Interviewer: The target's chain ends in a leucine, a greasy side chain beside a free carboxylate. It belongs to a Bradyrhizobium sensor histidine kinase, possibly a single domain, and the binder is a nanobody, numbered sequentially.

Target: MLRSRVDWKCWPTVAHASLSFIRIDGVILEVLGMFRDELEKSSISVRAYIDEGLPELRGDRLQLQQVVFNLLRNGIDAMKDVHGRPRRLEISCRADDVEMLTTFRHCGGGSGTNTNDMNRLFDPLFTARDSGMSLGVLISRRIIEAHRGRISAERNEDCDLTIRLALPL

Starting nanobody: EVQLVESGGGLVQAGGSLRLFCAASGFSPGILLAAWLRQAPGKRREWVALIRDDGSTQYADSVKDRFTISRDNAKNTVSLQMNSLKPEDTAIYFCARVDTDYQKLWGQGTQVTVSS

Co-folded model of the target and the binder:
Amino acid sequence: MLRSRVDWKCWPTVAHASLSFIRIDGVILEVLGMFRDELEKSSISVRAYIDEGLPELRGDRLQLQQVVFNLLRNGIDAMKDVHGRPRRLEISCRADDVEMLTTFRHCGGGSGTNTNDMNRLFDPLFTARDSGMSLGVLISRRIIEAHRGRISAERNEDCDLTIRLALPL
Amino acid sequence: EVQLVESGGGLVQAGGSLRLFCAASGFSPGILLAAWLRQAPGKRREWVALIRDDGSTQYADSVKDRFTISRDNAKNTVSLQMNSLKPEDTAIYFCARVDTDYQKLWGQGTQVTVSS
């Protein structure tokens, strides 16, 4: 019996192409810096709860940077039309068990969806109909899955959207 | 269901050493990643050390140069050598791993107490 085709095709390619150990906290802070002026202009407060001394991830730094960029871009864009509520971006990052757990929460965003099915944000058919946001979300899911991680989304009462990443250490 | 079993904990005076061991309770395929974590009273569980299938290791800053993680591929076990122990190392120590089937395994922990 052959090993899974996904394992053979994905694993050797990722291992050869991304032989680097990545400080994910550094990636997060670097991308936040790219958005500094826009965050200030849009009056978005940022709260970061990033543990010190996190282990490095094995992966492709540019791909993971692209994920962080896409998620922050989407959160910022969702909050720009909201009035009467504080605009807040919250980021947490910690190592738990054998995974790096990172969350991106944006609060005060204008909900573009009236449904509770937040997992449709990662559905190619749903996101293809929403061209303003969909390509970055699809790319982010592919990158996370190529790193053998998981990505999910949920709505909560005090924030409009929470995106969770679990990446193996 | 296969679980991890930690051993080697106990009471030791500051400056002493302990060696922890982690084994599976039954058959487990190879190890992609193994880690040791610890939880001190009243604190959240924190990462301590990890070792990957390519042999690379990483350590939390608080234990770097004092602790050494290693694995025995023939016995499919993982160990943590803890030297120059300090009272702040007192915690329940847990092992965790991801096997080659991408299954996550964990143990119930072993107590390490460092007296001053």

What kind of evidence do we have?

Designer: Every structure and outcome here is a computed prediction, with no laboratory measurement behind it.

Interviewer: The first trial puts glutamine in place of the binder's Asp54, in CDR2. What does the aspartate touch?

Designer: Nothing I can trust, since the starting design has no reliable placement. Predicted affinity falls, a doubtful comparison because the variant has none either. We keep the start as the working design.

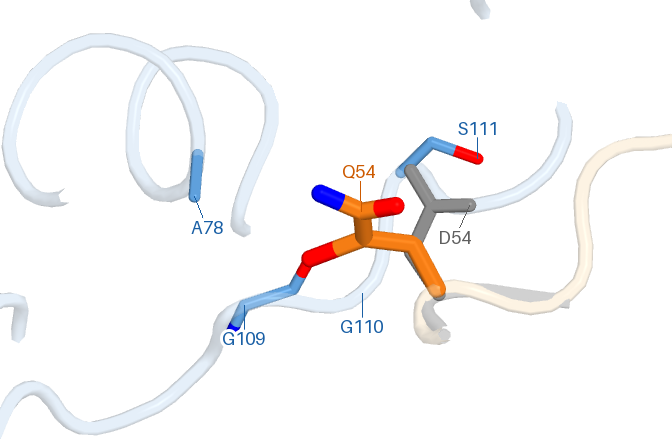
Glutamine in place of Asp54 near target Ala78 and Ser111, with the old side chain gray, the new one orange and target residues blue. Only one of the repeated predictions is pictured each time, with dashes for its possible hydrogen bonds; the discussion ignores those that don't recur across predictions.

Interviewer: What about phenylalanine in place of Leu33 in CDR1, with lysine in place of Arg52 and leucine in place of Gln58 in CDR2?

Designer: Their original contacts are equally unknown. The trio is predicted to impair binding, with the same doubt. The pose stays uncertain, so no contacts explain it.

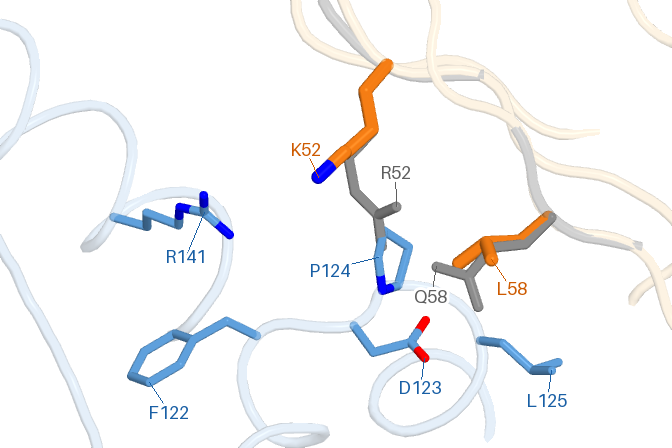
Lysine in place of Arg52 and leucine in place of Gln58, with target Phe122, Asp123 and Arg141.

Interviewer: And leucine in place of the binder's Val98, in CDR3?

Designer: The valine has no dependable partner. Predicted affinity rises, and this becomes the working design. A credible pose emerges, with the leucine against target Pro168. Its extra carbon probably helps it reach that nonpolar ring.

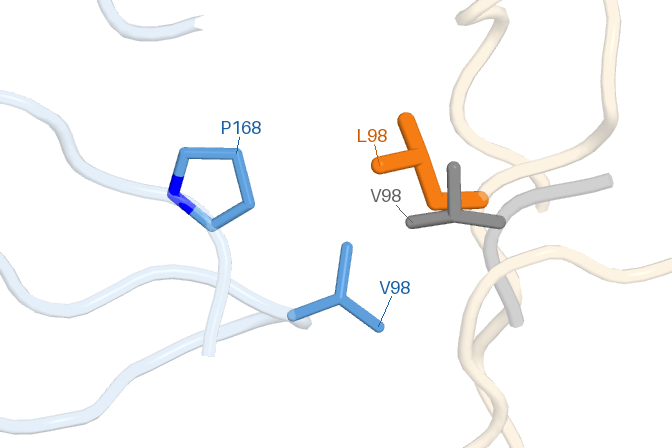
Leucine in place of binder Val98, with target Val98 and Pro168.

Interviewer: Suppose we put arginine in place of the binder's Gln58.

Designer: The glutamine lies against target Pro55 and Glu56, hydrogen bonding to the latter's backbone. With arginine, predicted affinity is lower. It keeps Pro55 and forms a salt bridge with Glu56, but loses the backbone bond. An exposed charge pair may be poor compensation.

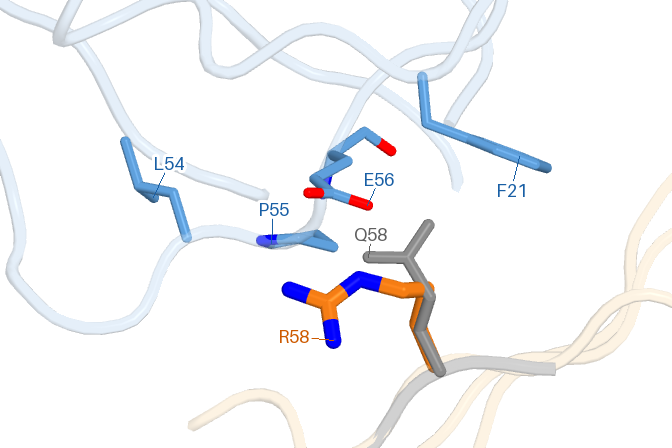
Arginine in place of Gln58, with target Pro55 and Glu56.

Interviewer: Take methionine in place of Leu33, threonine in place of Arg52 and tyrosine in place of CDR3's Arg97.

Designer: Leu33 rests on target Val98 and the terminal Leu169. Arg52 meets target Phe21 and hydrogen bonds to the backbones of Glu56 and Leu169, while Arg97 only grazes target Val98. Predicted affinity falls sharply, and the pose becomes unreliable. Losing Arg52's bonds is a plausible cause, but three simultaneous mutations prevent assigning blame.

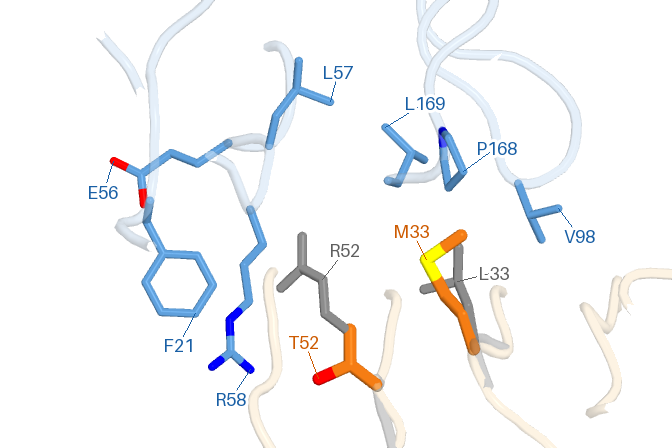
Threonine in place of Arg52 and methionine in place of Leu33, with target Glu56, Val98 and Leu169.

Interviewer: How does asparagine fare in place of Lys104, in CDR3?

Designer: The lysine forms salt bridges with target Asp97 and Glu99 and lies along Val98, though it also nears the like-charged Arg150. The mutation is predicted to impair binding severely, leaving no trustworthy pose. Short, neutral asparagine presumably cannot serve that acidic patch.

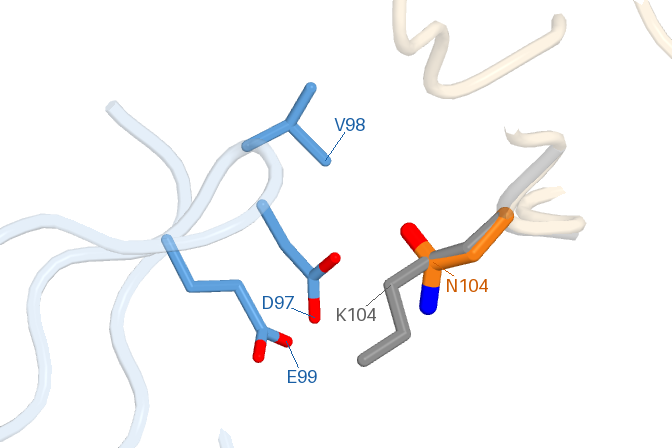
Asparagine in place of Lys104, with target Asp97, Val98 and Glu99.

Interviewer: Now valine in place of Leu33, with glutamate in place of Asp53 and aspartate in place of Thr57, both in CDR2.

Designer: Leu33 touches target Val98 and Leu169, and the other two have no steady partner. Predicted affinity is higher, so all three enter the working design. The pose shifts: Val33 adds target Pro168, Glu53 pairs with target Arg148, and Asp57 brushes target Phe21. Binder Arg45 loses its salt bridge to target Asp96. Snugger packing and glutamate's longer reach could both help, but neither is tested alone.

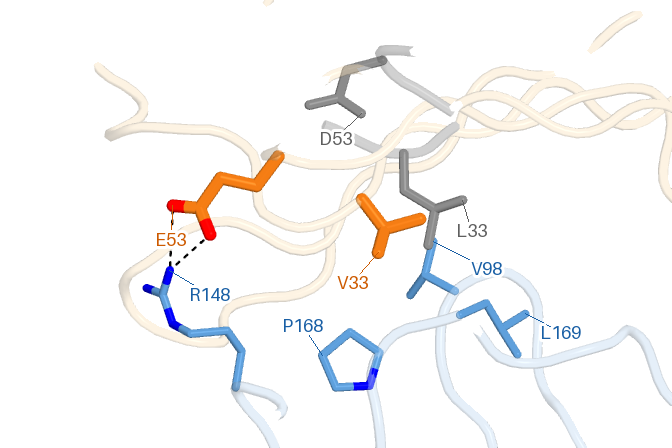
Valine in place of Leu33 and glutamate in place of Asp53, with target Val98, Arg148, Pro168 and Leu169.

Interviewer: What does glutamine do in place of Leu32, in CDR1?

Designer: The leucine leans on target Arg148. Predicted affinity falls. Glutamine still touches that arginine, but the binder moves, parting Val33 from target Pro168 and Tyr102 from target Arg150, despite gains around target Pro55. Leucine may better suit the arginine's hydrocarbon stem.

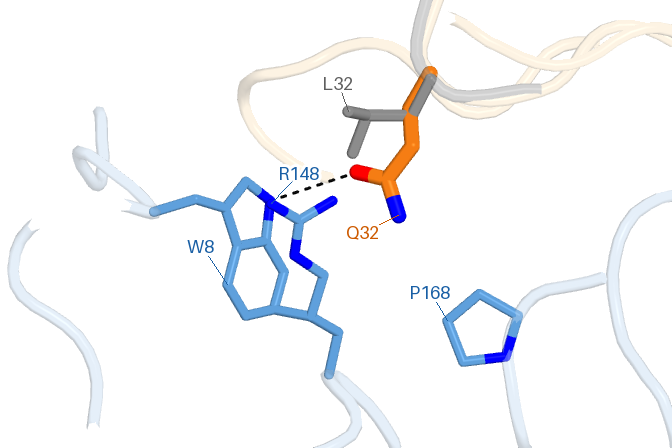
Glutamine in place of Leu32, with target Arg148 and Pro168.

Interviewer: And alanine in place of the binder's Arg52?

Designer: Here the arginine sits against target Arg58 and Leu169, hydrogen bonding to Leu169's backbone. Predicted affinity is far lower, with no credible placement. This mutation stands alone, which suggests that the arginine anchors the chain end in a way a methyl group cannot.

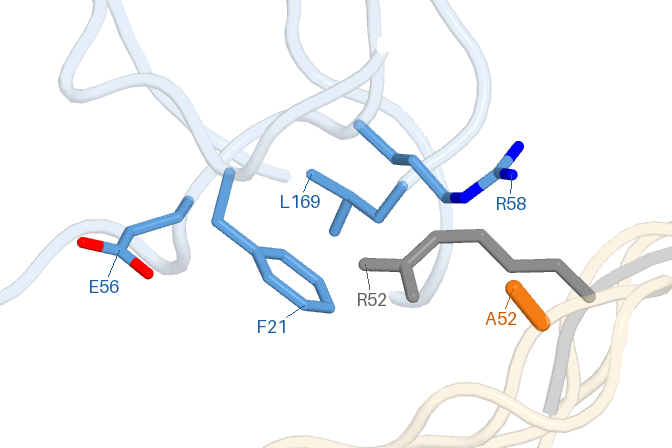
Alanine in place of Arg52, with target Glu56, Arg58 and Leu169.

Interviewer: Consider tyrosine in place of Leu32, plus phenylalanine in place of Leu50 and asparagine in place of Ser56 in CDR2.

Designer: Leu32 contacts target Arg148, Leu50 contacts target Leu169, and Ser56 skims target Arg58. Together the mutations are predicted to impair binding greatly, and the pose is no longer dependable. The rings may crowd the interface, though I cannot separate the three effects.

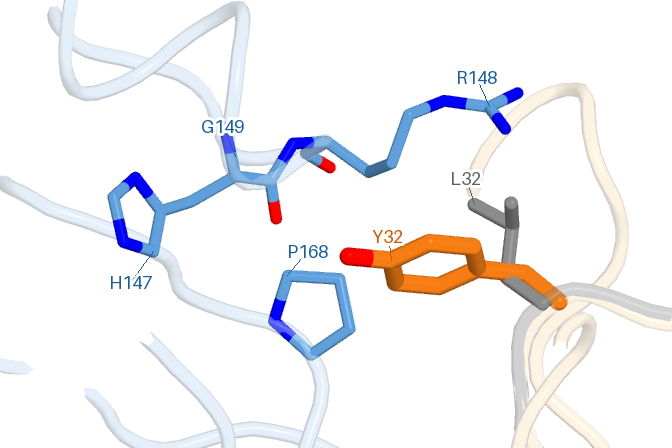
Tyrosine in place of Leu32, with target His147, Arg148 and Pro168.

Interviewer: What if alanine goes in place of the binder's Ser56?

Designer: The serine makes only that glancing contact with target Arg58. Predicted affinity is essentially unchanged, and we keep serine. Alanine settles against Arg58 and a few contacts appear elsewhere, to no evident benefit. The hydroxyl seems dispensable.

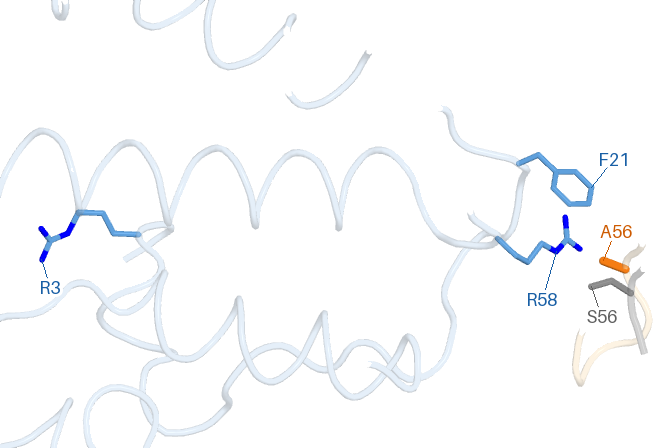
Alanine in place of Ser56, with target Phe21 and Arg58.

Interviewer: How about isoleucine in place of the binder's Arg97?

Designer: The arginine hardly reaches target Val98. Predicted affinity falls. Isoleucine is just as peripheral, but the pose shifts. Binder Gln58 gains a hydrogen bond to target Glu56, while Tyr102 loses one to target Arg148's backbone and Leu98 leaves target Glu99. Perhaps Arg97 helps position CDR3.

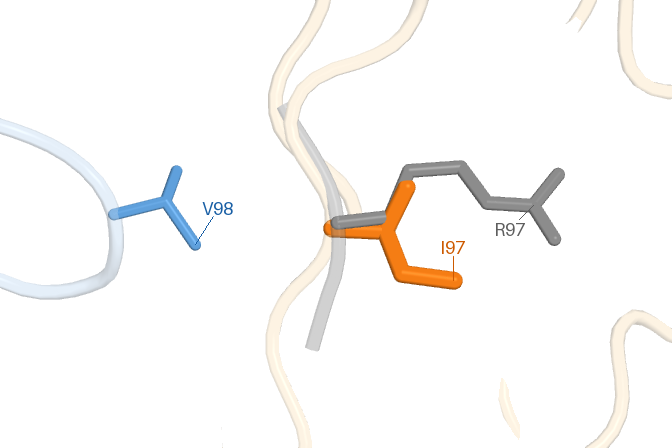
Isoleucine in place of binder Arg97, with target Val98.

Interviewer: And tyrosine in place of the binder's Lys104?

Designer: The lysine now pairs with target Asp96 and Glu99, still lying along Val98. Predicted affinity falls steeply, and no reliable pose remains. A large neutral residue does as poorly as a small one, which points to the positive charge.

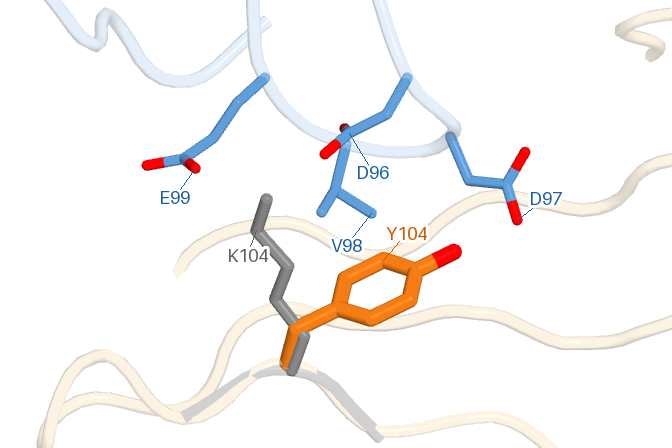
Tyrosine in place of Lys104, with target Asp96, Val98 and Glu99.

Interviewer: What comes of isoleucine in place of the binder's Leu50?

Designer: The leucine rests on target Leu169. This mutation is predicted to improve binding and joins the working design. Isoleucine keeps Leu169 and adds target Pro55, while framework Trp47 picks up target Ala95. Branching nearer the backbone probably fits this nonpolar spot better without adding bulk.

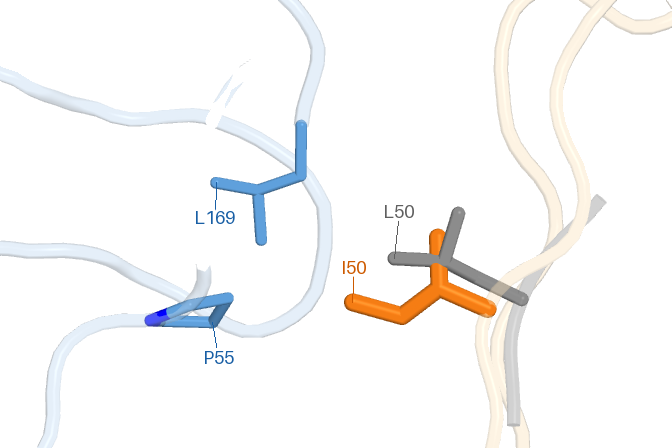
Isoleucine in place of Leu50, with target Pro55 and Leu169.

Interviewer: Suppose phenylalanine goes in place of the binder's Arg52.

Designer: The arginine hydrogen bonds to the backbones of target Glu56 and Leu169 and presses against Arg58. Predicted affinity is much lower, and the placement becomes uncertain. Bulk rescues nothing, so what both phenylalanine and alanine lack is probably the charged, hydrogen-bonding tip.

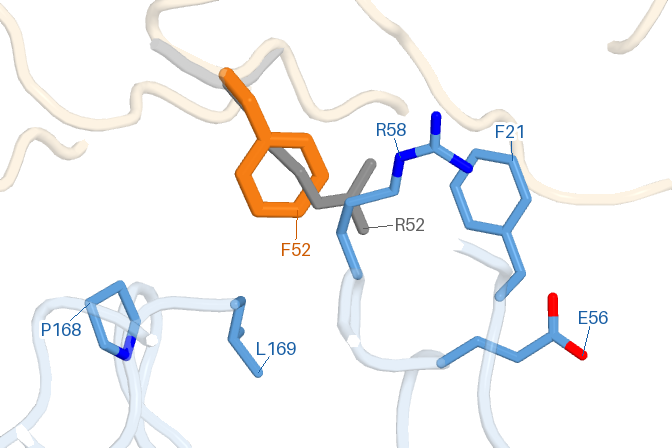
Phenylalanine in place of Arg52, with target Glu56, Arg58 and Leu169.

Interviewer: And arginine in place of Ala35, in CDR1?

Designer: The alanine lightly touches target Asp97 and Val98. Predicted affinity falls. Arginine bonds to Asp97's backbone and reaches Leu169, but binder Val33 loses Leu169, and Trp47 loses target Pro55 and Ala95. The long side chain seems to displace its neighbours' packing.

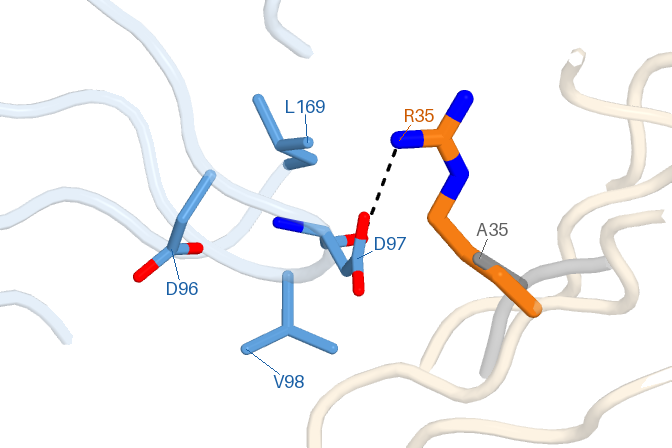
Arginine in place of Ala35, with target Asp97, Val98 and Leu169.

Interviewer: Which design comes out best overall?

Designer: The one carrying Val33, Ile50, Glu53, Asp57 and Leu98. Its predicted affinity is far higher than the start's, though the modelled interface is only moderately certain.

Best design: EVQLVESGGGLVQAGGSLRLFCAASGFSPGILVAAWLRQAPGKRREWVAIIREDGSDQYADSVKDRFTISRDNAKNTVSLQMNSLKPEDTAIYFCARLDTDYQKLWGQGTQVTVSS

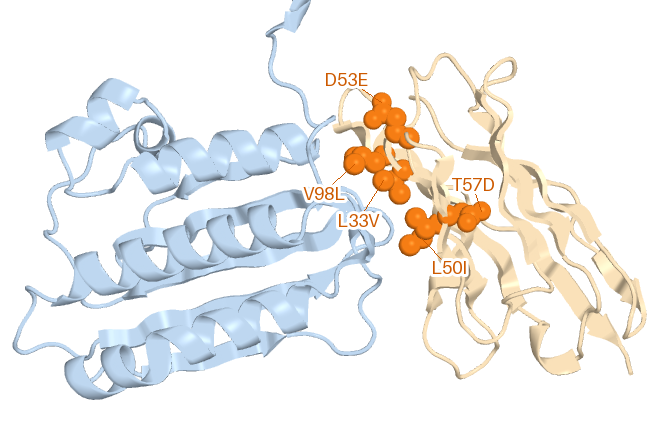
The whole final complex, with the target pale blue, the binder pale orange and side chains that differ from the start as orange spheres.

Interviewer: So what does this target want from a binder?

Designer: The predictions favor nonpolar packing around the target's Pro55, Val98, Pro168 and Leu169, supplied by the binder's aliphatic Val33, Ile50 and Leu98 alongside framework Trp47. They favor two positive charges especially: binder Arg52, bonding to the backbones of target Glu56 and Leu169, and Lys104, facing target Asp96 and Glu99. Framework Arg45 adds a salt bridge to target Asp97. Target Arg148 takes a backbone bond from binder Tyr102 and pairs with Glu53, whose separate worth is untested.

They also favor keeping the binder's Leu32, Gln58 and Arg97, and a small residue at its position 35. Avoid neutral replacements for Arg52 or Lys104, and avoid gaining one polar contact at the cost of the packing and backbone bonds already there.